Mutating a minibinder against an OmpA family protein

The target was an OmpA family protein from Alcaligenaceae.

Target sequence: MLKDKKRTVSLLAALMTTLAISGCATMEKPIILDSDVSFAFGSADLTPEGRSRITQLVPSLIARGETRLDIIGHTDRIGDAKANMRLSERRADSVRQQIVAGGFDPDRVRARGAGASHPLVYCEQQNQRALIECLAPNRRVEINVTDIRW

Starting binder sequence: MKFEEFMKSLDEDEQDQFHYYDGYMKLLAEDNNKALAELMEEYFNQNEKAKEYFKENKPEIFKYYEDYLKKKQ

Backbone model:
Amino acid sequence: MLKDKKRTVSLLAALMTTLAISGCATMEKPIILDSDVSFAFGSADLTPEGRSRITQLVPSLIARGETRLDIIGHTDRIGDAKANMRLSERRADSVRQQIVAGGFDPDRVRARGAGASHPLVYCEQQNQRALIECLAPNRRVEINVTDIRW
Amino acid sequence: MKFEEFMKSLDEDEQDQFHYYDGYMKLLAEDNNKALAELMEEYFNQNEKAKEYFKENKPEIFKYYEDYLKKKQ
């Protein structure tokens, strides 16, 4: 009885080790697009700088082979939460459209918004211009690259 | 023009732009009327319907924009 439990624990430990290795292999840093540079203010329309940045990225993304792109739009917490969610969704979709226009497989790219739900920084400045400047890292679009070999 | 009618007059991108400008304008109105007026100028140059909406419905805030323009002349 006790040997069977020890054997089961050892098998689970081996499985856990295997799963941990697999999980670690999928964690790549996202490509960050600064929304203040990449989009017109309060808009999902890409600037020339935003379009150029994406156009330059696409060949390297294609060259990686079988990959999936998960594009997530983010805002800061200023203003209406529903509007921020909608803006983040539209910005992510603009990036997706530009990536597909550059030749990336549309079946391997998805876009969504997260609004203000995933901040990179937390800011409490009392001066409102300083607060807006502190929150800048949260105003972004993330391109997550996942290798889906199979 | 009432808020709902104003919003329906905007396309989807213009509605997102309104909410973005409105959020920042409300924040700046607390302590920086010059920055507020500068942001209003940027927005109203792009959207005449928004300019008319603020003139009719937010006259106290719109006054900062008007005073700012006079000072630039």
């Amino acid at each position: 009885m006790l040997k069977d439990k020890k054997r089961t624990v050892s098998l689970l430990a081996a499985l856990m080790t295997t799963l941990a290795i697999s999980g670690c292999a999928t964690m790549e840093k996202p490509i960050i697009l600064d929304s203040d540079v990449s989009f017109a203010f309060g808009s999902a329309d890409l600037t020339p700088e935003g379009r150029s940045r994406i156009t330059q990225l696409v060949p390297s993304l294609i060259a990686r082979g079988e990959t999936r792109l998960d594009i997530i739009g983010h805002t800061d917490r200023i203003g209406d939460a529903k509007a921020n969610m909608r803006l983040s969704e539209r910005r992510a979709d603009s990036v997706r459209q530009q990536i597909v226009a550059g030749g990336f497989d549309p079946d391997r790219v998805r876009a969504r918004g997260a609004g203000a739900s995933h901040p990179l920084v937390y800011c409490e400045q009392q001066n409102q211009r300083a607060l807006i400047e502190c929150l800048a890292p949260n105003r972004r679009v993330e391109i997550n690259v996942t290798d889906i070999r199979w | 023009m009432k808020f709902e009618e104003f919003m329906k007059s905007l396309d989807e991108d213009e509605q997102d732009q309104f909410h973005y400008y409105d959020g920042y304008m409300k924040l700046l109105a607390e302590d920086n009327n010059k920055a507020l007026a500068e942001l209003m100028e940027e927005y109203f140059n792009q959207n005449e319907k928004a300019k008319e909406y603020f003139k009719e419905n937010k006259p106290e805030i719109f006054k900062y924009y008007e005073d700012y323009l006079k000072k630039k002349q």

Every structure and binding effect described here was predicted by computation, and none was measured.

1. The first variant changed aspartate 16 to serine in the binder's second helix and was predicted to bind more weakly than the starting design. Asp16 had formed salt bridges with Arg86 and Arg90 on a target helix, whereas serine only grazed the target's Gly42, Ala83, Leu87 and Arg90. The small, neutral side chain probably offered too little contact to replace those bridges. The starting design remained the current lead.

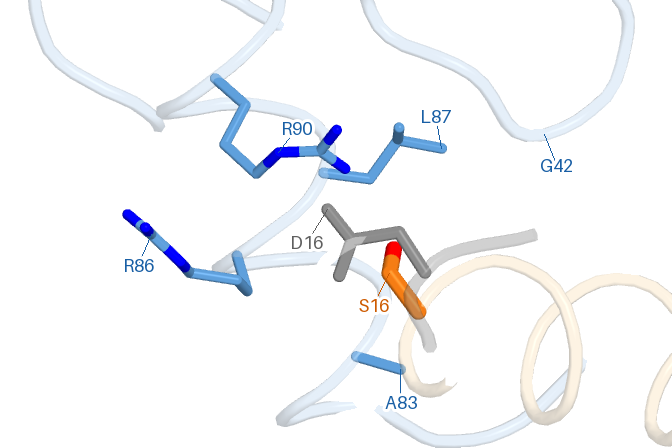
Aspartate 16 (gray) to serine (orange), with the target's Gly42, Ala83, Arg86, Leu87 and Arg90 in blue. Each close-up shows one of several predicted models, with close polar atoms joined by dashes; only those that persist from model to model count as bonds in the text.

2. Mutating the neighboring glutamine 17 to lysine made the modelled interaction stronger. Both residues rested against Gly42 in a target loop, but Lys17 added a hydrogen bond to it. Because this bond joined the two backbones, lysine may have helped by settling the helix against the loop. The variant became the current lead.

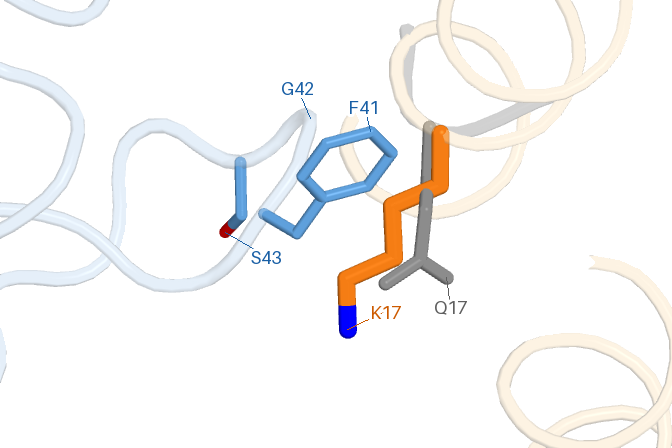
Glutamine 17 to lysine, beside the target's Phe41, Gly42 and Ser43.

3. In the binder's third helix, glutamate 42 to alanine was expected to hurt binding. Glu42 had only brushed the target's Phe41, and alanine made no lasting contact. Elsewhere, binder Glu12 stopped packing against target Arg90, while binder Asp13 lost its hydrogen bond to target Ser43 and moved away from the like-charged Asp45. These distant shifts may have mattered more than the local loss. Glutamate was retained.

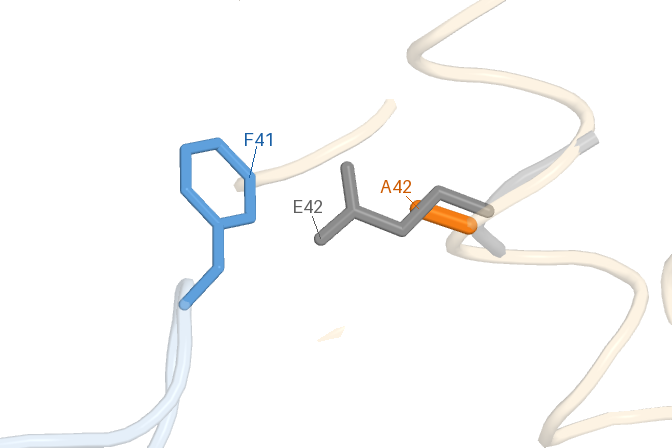
Glutamate 42 to alanine, with the target's Phe41.

4. Changing glutamate 42 to methionine also weakened the modelled interaction. Methionine lay against the target's Phe41, a reasonable partner for a flexible, nonpolar side chain, but binder Glu12 and Asp13 underwent the same changes as in the alanine variant. Glu42 may therefore have supported the binder's placement indirectly, and it stayed.

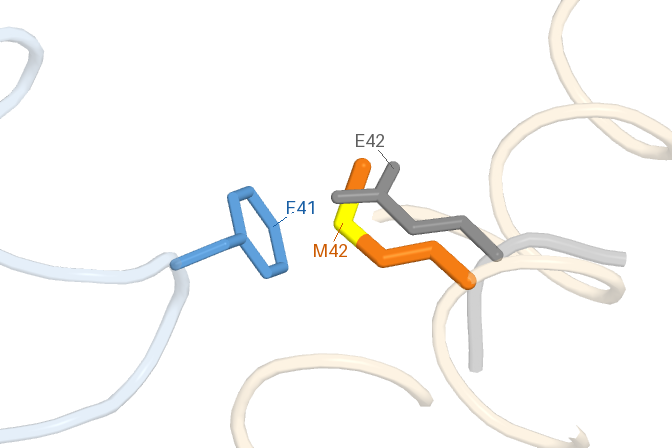
Glutamate 42 to methionine, with the target's Phe41.

5. A variant carrying glutamate 38 to tyrosine, also in the third helix, was predicted to bind much more weakly. Glu38 had formed a salt bridge with target Arg129, and the uncharged ring found no stable partner. Binder Glu12 also lost its packing and salt bridge with target Arg90, and binder Asp13 its hydrogen bond to target Ser43. A new contact between binder His19 and target Asp80 apparently could not compensate, and the mutation was dropped.

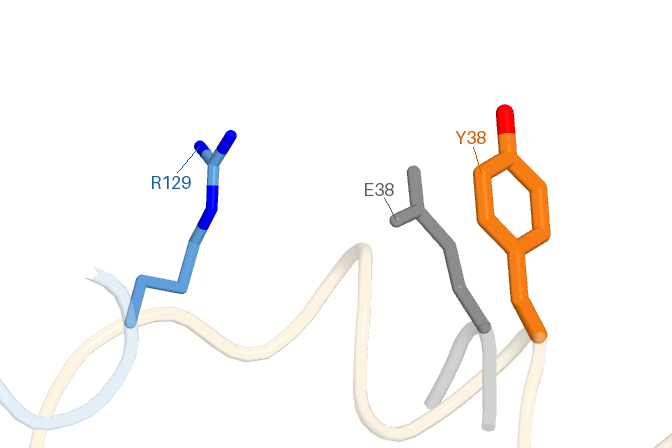
Glutamate 38 to tyrosine, with the target's Arg129.

6. With leucine 27 to histidine in the second helix, the modelled interaction became far weaker. Leu27 had nestled among the target's Ile78, Gln128, Leu131 and Ile132. Histidine kept the first two contacts and hydrogen-bonded to Gln128, but lost Leu131 and Ile132, suggesting that a polar ring suited this largely hydrophobic patch poorly. Although binder Asp16, His19 and Asp31 gained contacts, Glu12 and Asp13 lost their links to target Arg90 and Ser43, respectively. The current lead kept leucine.

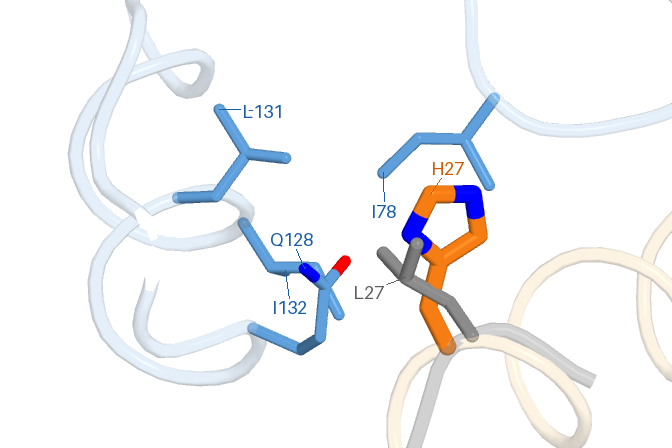
Leucine 27 to histidine, among the target's Ile78, Gln128, Leu131 and Ile132.

7. Mutating tyrosine 20 to glutamine, in the same helix, was expected to help binding. Glutamine touched the same target residues as tyrosine, namely Phe41, Gly42 and Leu87, while binder Leu39 lost contact with Phe41. These contacts did not explain the gain, though a slimmer, flexible polar side chain may have fitted the site more easily. This variant, with Lys17 and Gln20, became the current lead.

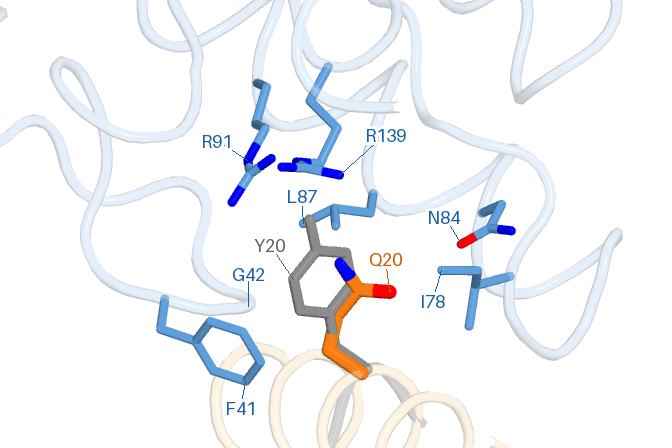
Tyrosine 20 to glutamine, with the target's Phe41, Gly42, Ile78, Asn84, Leu87, Arg91 and Arg139.

8. At the adjacent position, tyrosine 21 to histidine greatly weakened the modelled interaction. Both rings packed against the target's Phe41, so the contacts alone gave no reason for the decline. Perhaps the smaller, more polar histidine covered the phenyl ring less effectively. Tyrosine was kept.

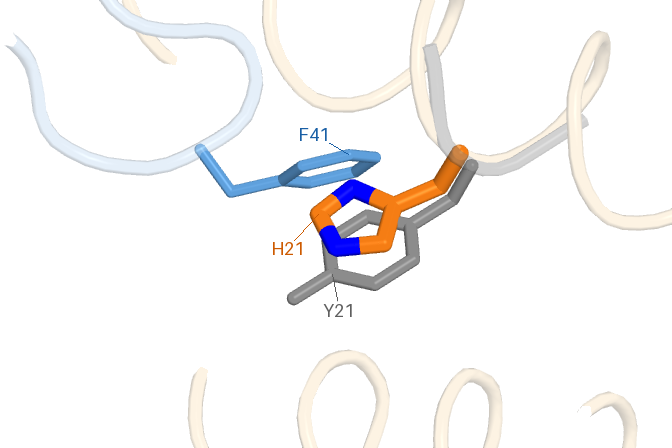
Tyrosine 21 to histidine, beside the target's Phe41.

9. The variant with leucine 36 to alanine in the third helix was predicted to bind more tightly. Neither residue made persistent contact with the target, but binder Glu38 regained its salt bridge with target Arg129. The effect was presumably indirect, with the smaller side chain letting the helix adjust its position. Ala36 joined Lys17 and Gln20 in the current lead.

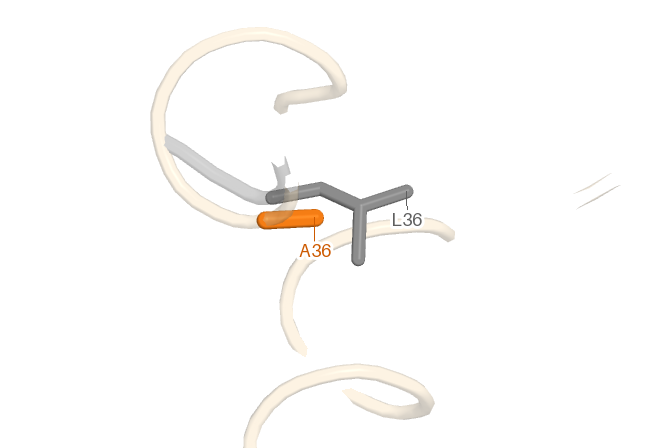
Leucine 36 to alanine, with no target residue near enough to be shown.

10. In the loop after the second helix, aspartate 31 to asparagine was expected to hurt binding severely. Asp31 had packed against target Gln128 and hydrogen-bonded to its backbone, whereas asparagine only skimmed Gln126 and Gln128. Binder Leu28 also lost contact with target Arg129. Since aspartate and asparagine are similar in size, the carboxylate, a stronger hydrogen bond acceptor, was probably what secured this loop. The variant was set aside.

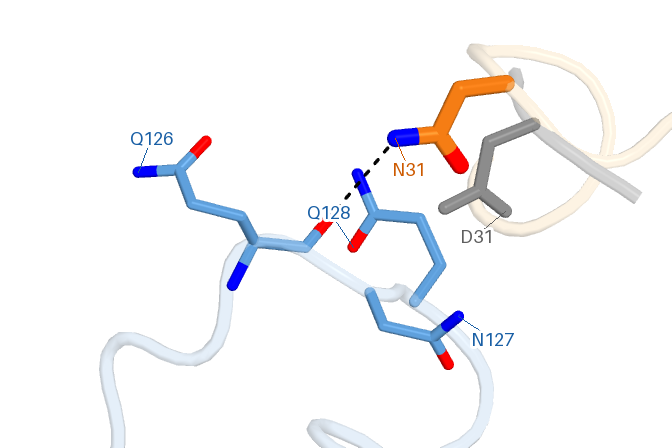
Aspartate 31 to asparagine, near the target's Gln126, Asn127 and Gln128.

11. Changing aspartate 13 to tryptophan, early in the second helix, made the modelled interaction much weaker. Asp13 had hydrogen-bonded to target Ser43 despite lying near the negative Asp45. Tryptophan instead leaned on target Arg90, and binder Asp16, His19 and Glu30 gained contacts. However, Asp16 parted from target Leu87, and binder Lys17 lost both its packing and its backbone bond with target Gly42. The bulky ring seemed to draw the helix off that loop, and it was not adopted.

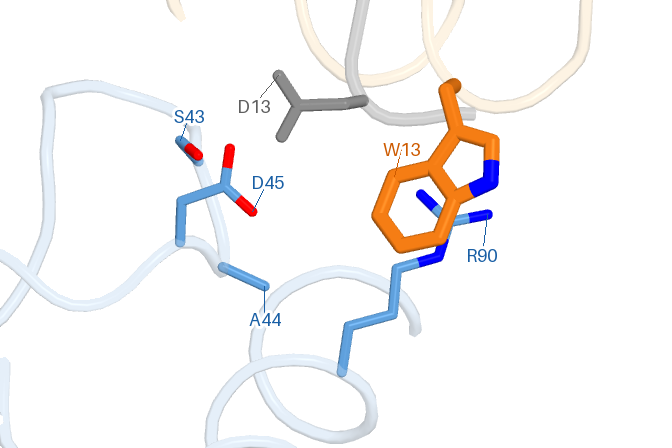
Aspartate 13 to tryptophan, with the target's Ser43, Ala44, Asp45 and Arg90.

12. With lysine 17 to glutamate, the binder was predicted to bind more weakly. The backbone hydrogen bond to target Gly42 survived, but the packing there disappeared, as did the bond from binder Asp13 to target Ser43. The backbone bond alone thus seemed insufficient, and another negative charge may have been unfavorable near the target loop bearing Asp45. Lys17 stayed.

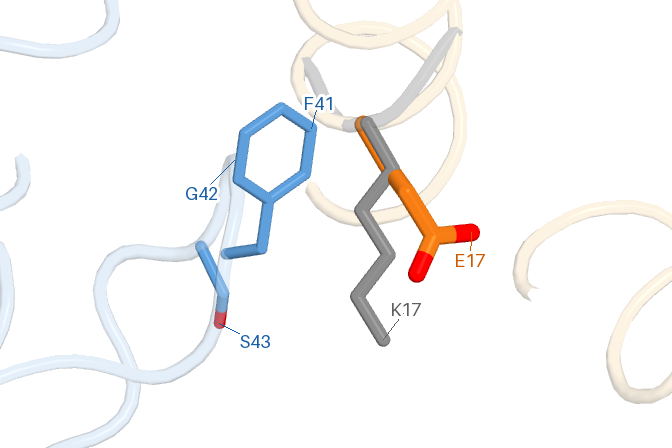
Lysine 17 to glutamate, beside the target's Phe41, Gly42 and Ser43.

13. Mutating aspartate 16 to valine left predicted binding about the same. In the current lead, Asp16 touched target Leu87 and Arg90 and formed a salt bridge with the latter, whereas valine packed against Arg86 and Leu87. Binder His19 gained contact with target Asp80, while the hydrogen bonds to target Gly42 and Ser43 were lost and binder Asp13 moved away from target Asp45. Taken with the serine variant, this suggested that nonpolar packing could stand in for charge pairing here. The current lead was unchanged.

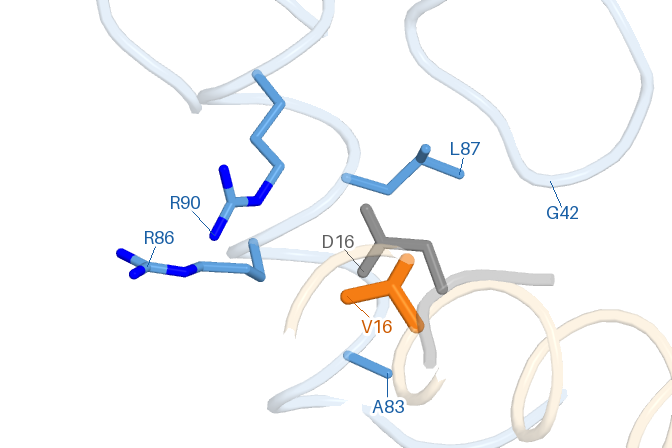
Aspartate 16 to valine, with the target's Gly42, Ala83, Arg86, Leu87 and Arg90.

14. The mutation of tyrosine 21 to aspartate was expected to hurt binding greatly. Tyr21 had lain against the target's Phe41, but the variant could not be placed reliably on the target, so its contacts were unknown. A short, charged side chain was plausibly a poor partner for a phenyl ring. The variant was discarded.

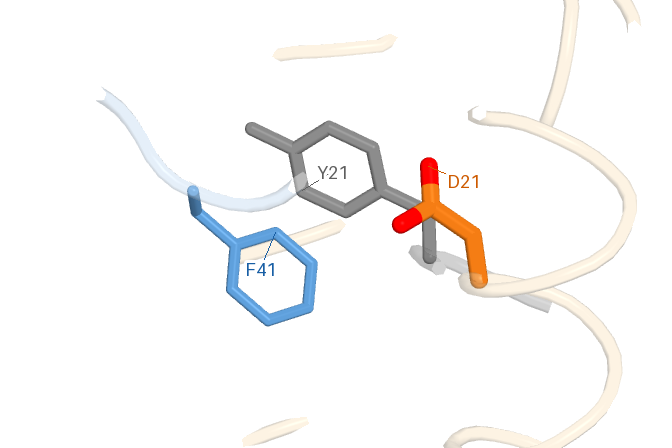
Tyrosine 21 to aspartate, with the target's Phe41.

15. At the end of the second helix, glutamate 30 to serine made little difference to the modelled interaction. Glu30 had hydrogen-bonded to target Gln128, which serine scarcely reached. That bond apparently contributed little, as often happens when water can satisfy the same groups. The current lead retained Glu30.

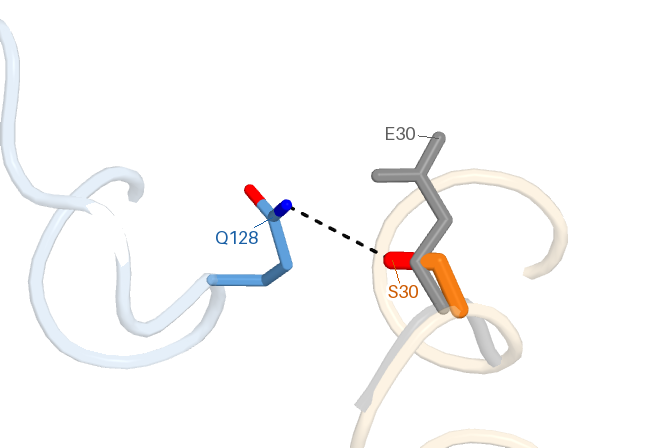
Glutamate 30 to serine, near the target's Gln128.

16. A variant with tyrosine 21 to isoleucine was predicted to bind far more weakly. No dependable bound arrangement emerged to show what replaced the tyrosine's contact with target Phe41. Together with the histidine and aspartate variants, this suggested that the position needed a large aromatic ring, and that hydrophobicity alone was not enough. Tyr21 remained.

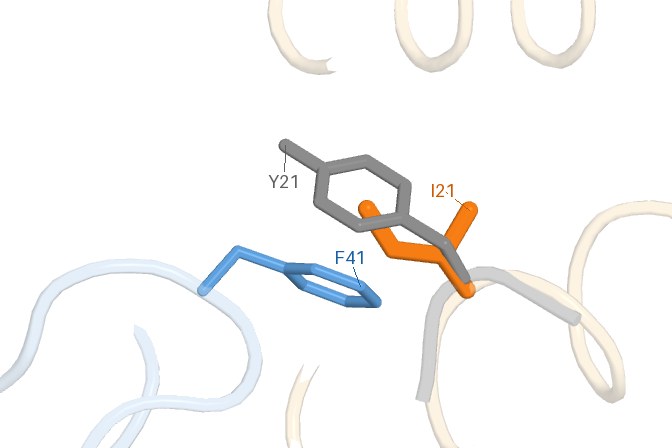
Tyrosine 21 to isoleucine, with the target's Phe41.

The best design overall combined glutamine 17 to lysine, tyrosine 20 to glutamine and leucine 36 to alanine. It was predicted to bind far more tightly than the starting design, and its interface was modelled with confidence.

Final binder sequence: MKFEEFMKSLDEDEQDKFHQYDGYMKLLAEDNNKAAAELMEEYFNQNEKAKEYFKENKPEIFKYYEDYLKKKQ

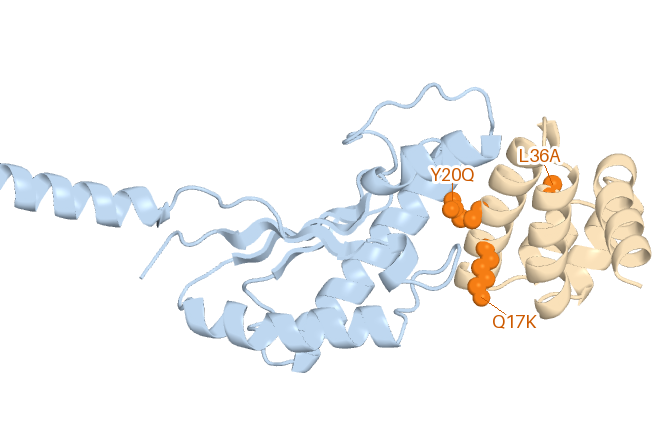
The final complex, with the target in pale blue, the binder in pale orange and the side chains that differ from the start as orange spheres.

The predictions favored a binder whose second helix covered the target's hydrophobic residues. Binder Tyr21 supplied a large aromatic ring against target Phe41, and binder Leu27 an aliphatic side chain against target Ile78 and Ile132. The binder's Tyr24 touched all three and hydrogen-bonded to target Asp76, and its Leu28 also met Ile132, though neither position was varied. At binder position 20, glutamine was preferred to tyrosine, and in the final model it hydrogen-bonded to target Asn84.

Around this core, the predictions favored polar anchors on the target's loops: binder Asp13 at Ser43, Lys17 at Gly42, Asp31 at the backbone of Gln128, and Glu38 opposite Arg129. Binder position 16 accepted aspartate or valine, and position 30 glutamate or serine, while Ala36 and Glu42 appeared to help indirectly. The predictions argued against replacing the binder's Tyr21, removing its carboxylates at 31, 38 or 42, or introducing a bulky ring at 13, serine at 16, a negative charge at 17 or a polar ring at 27.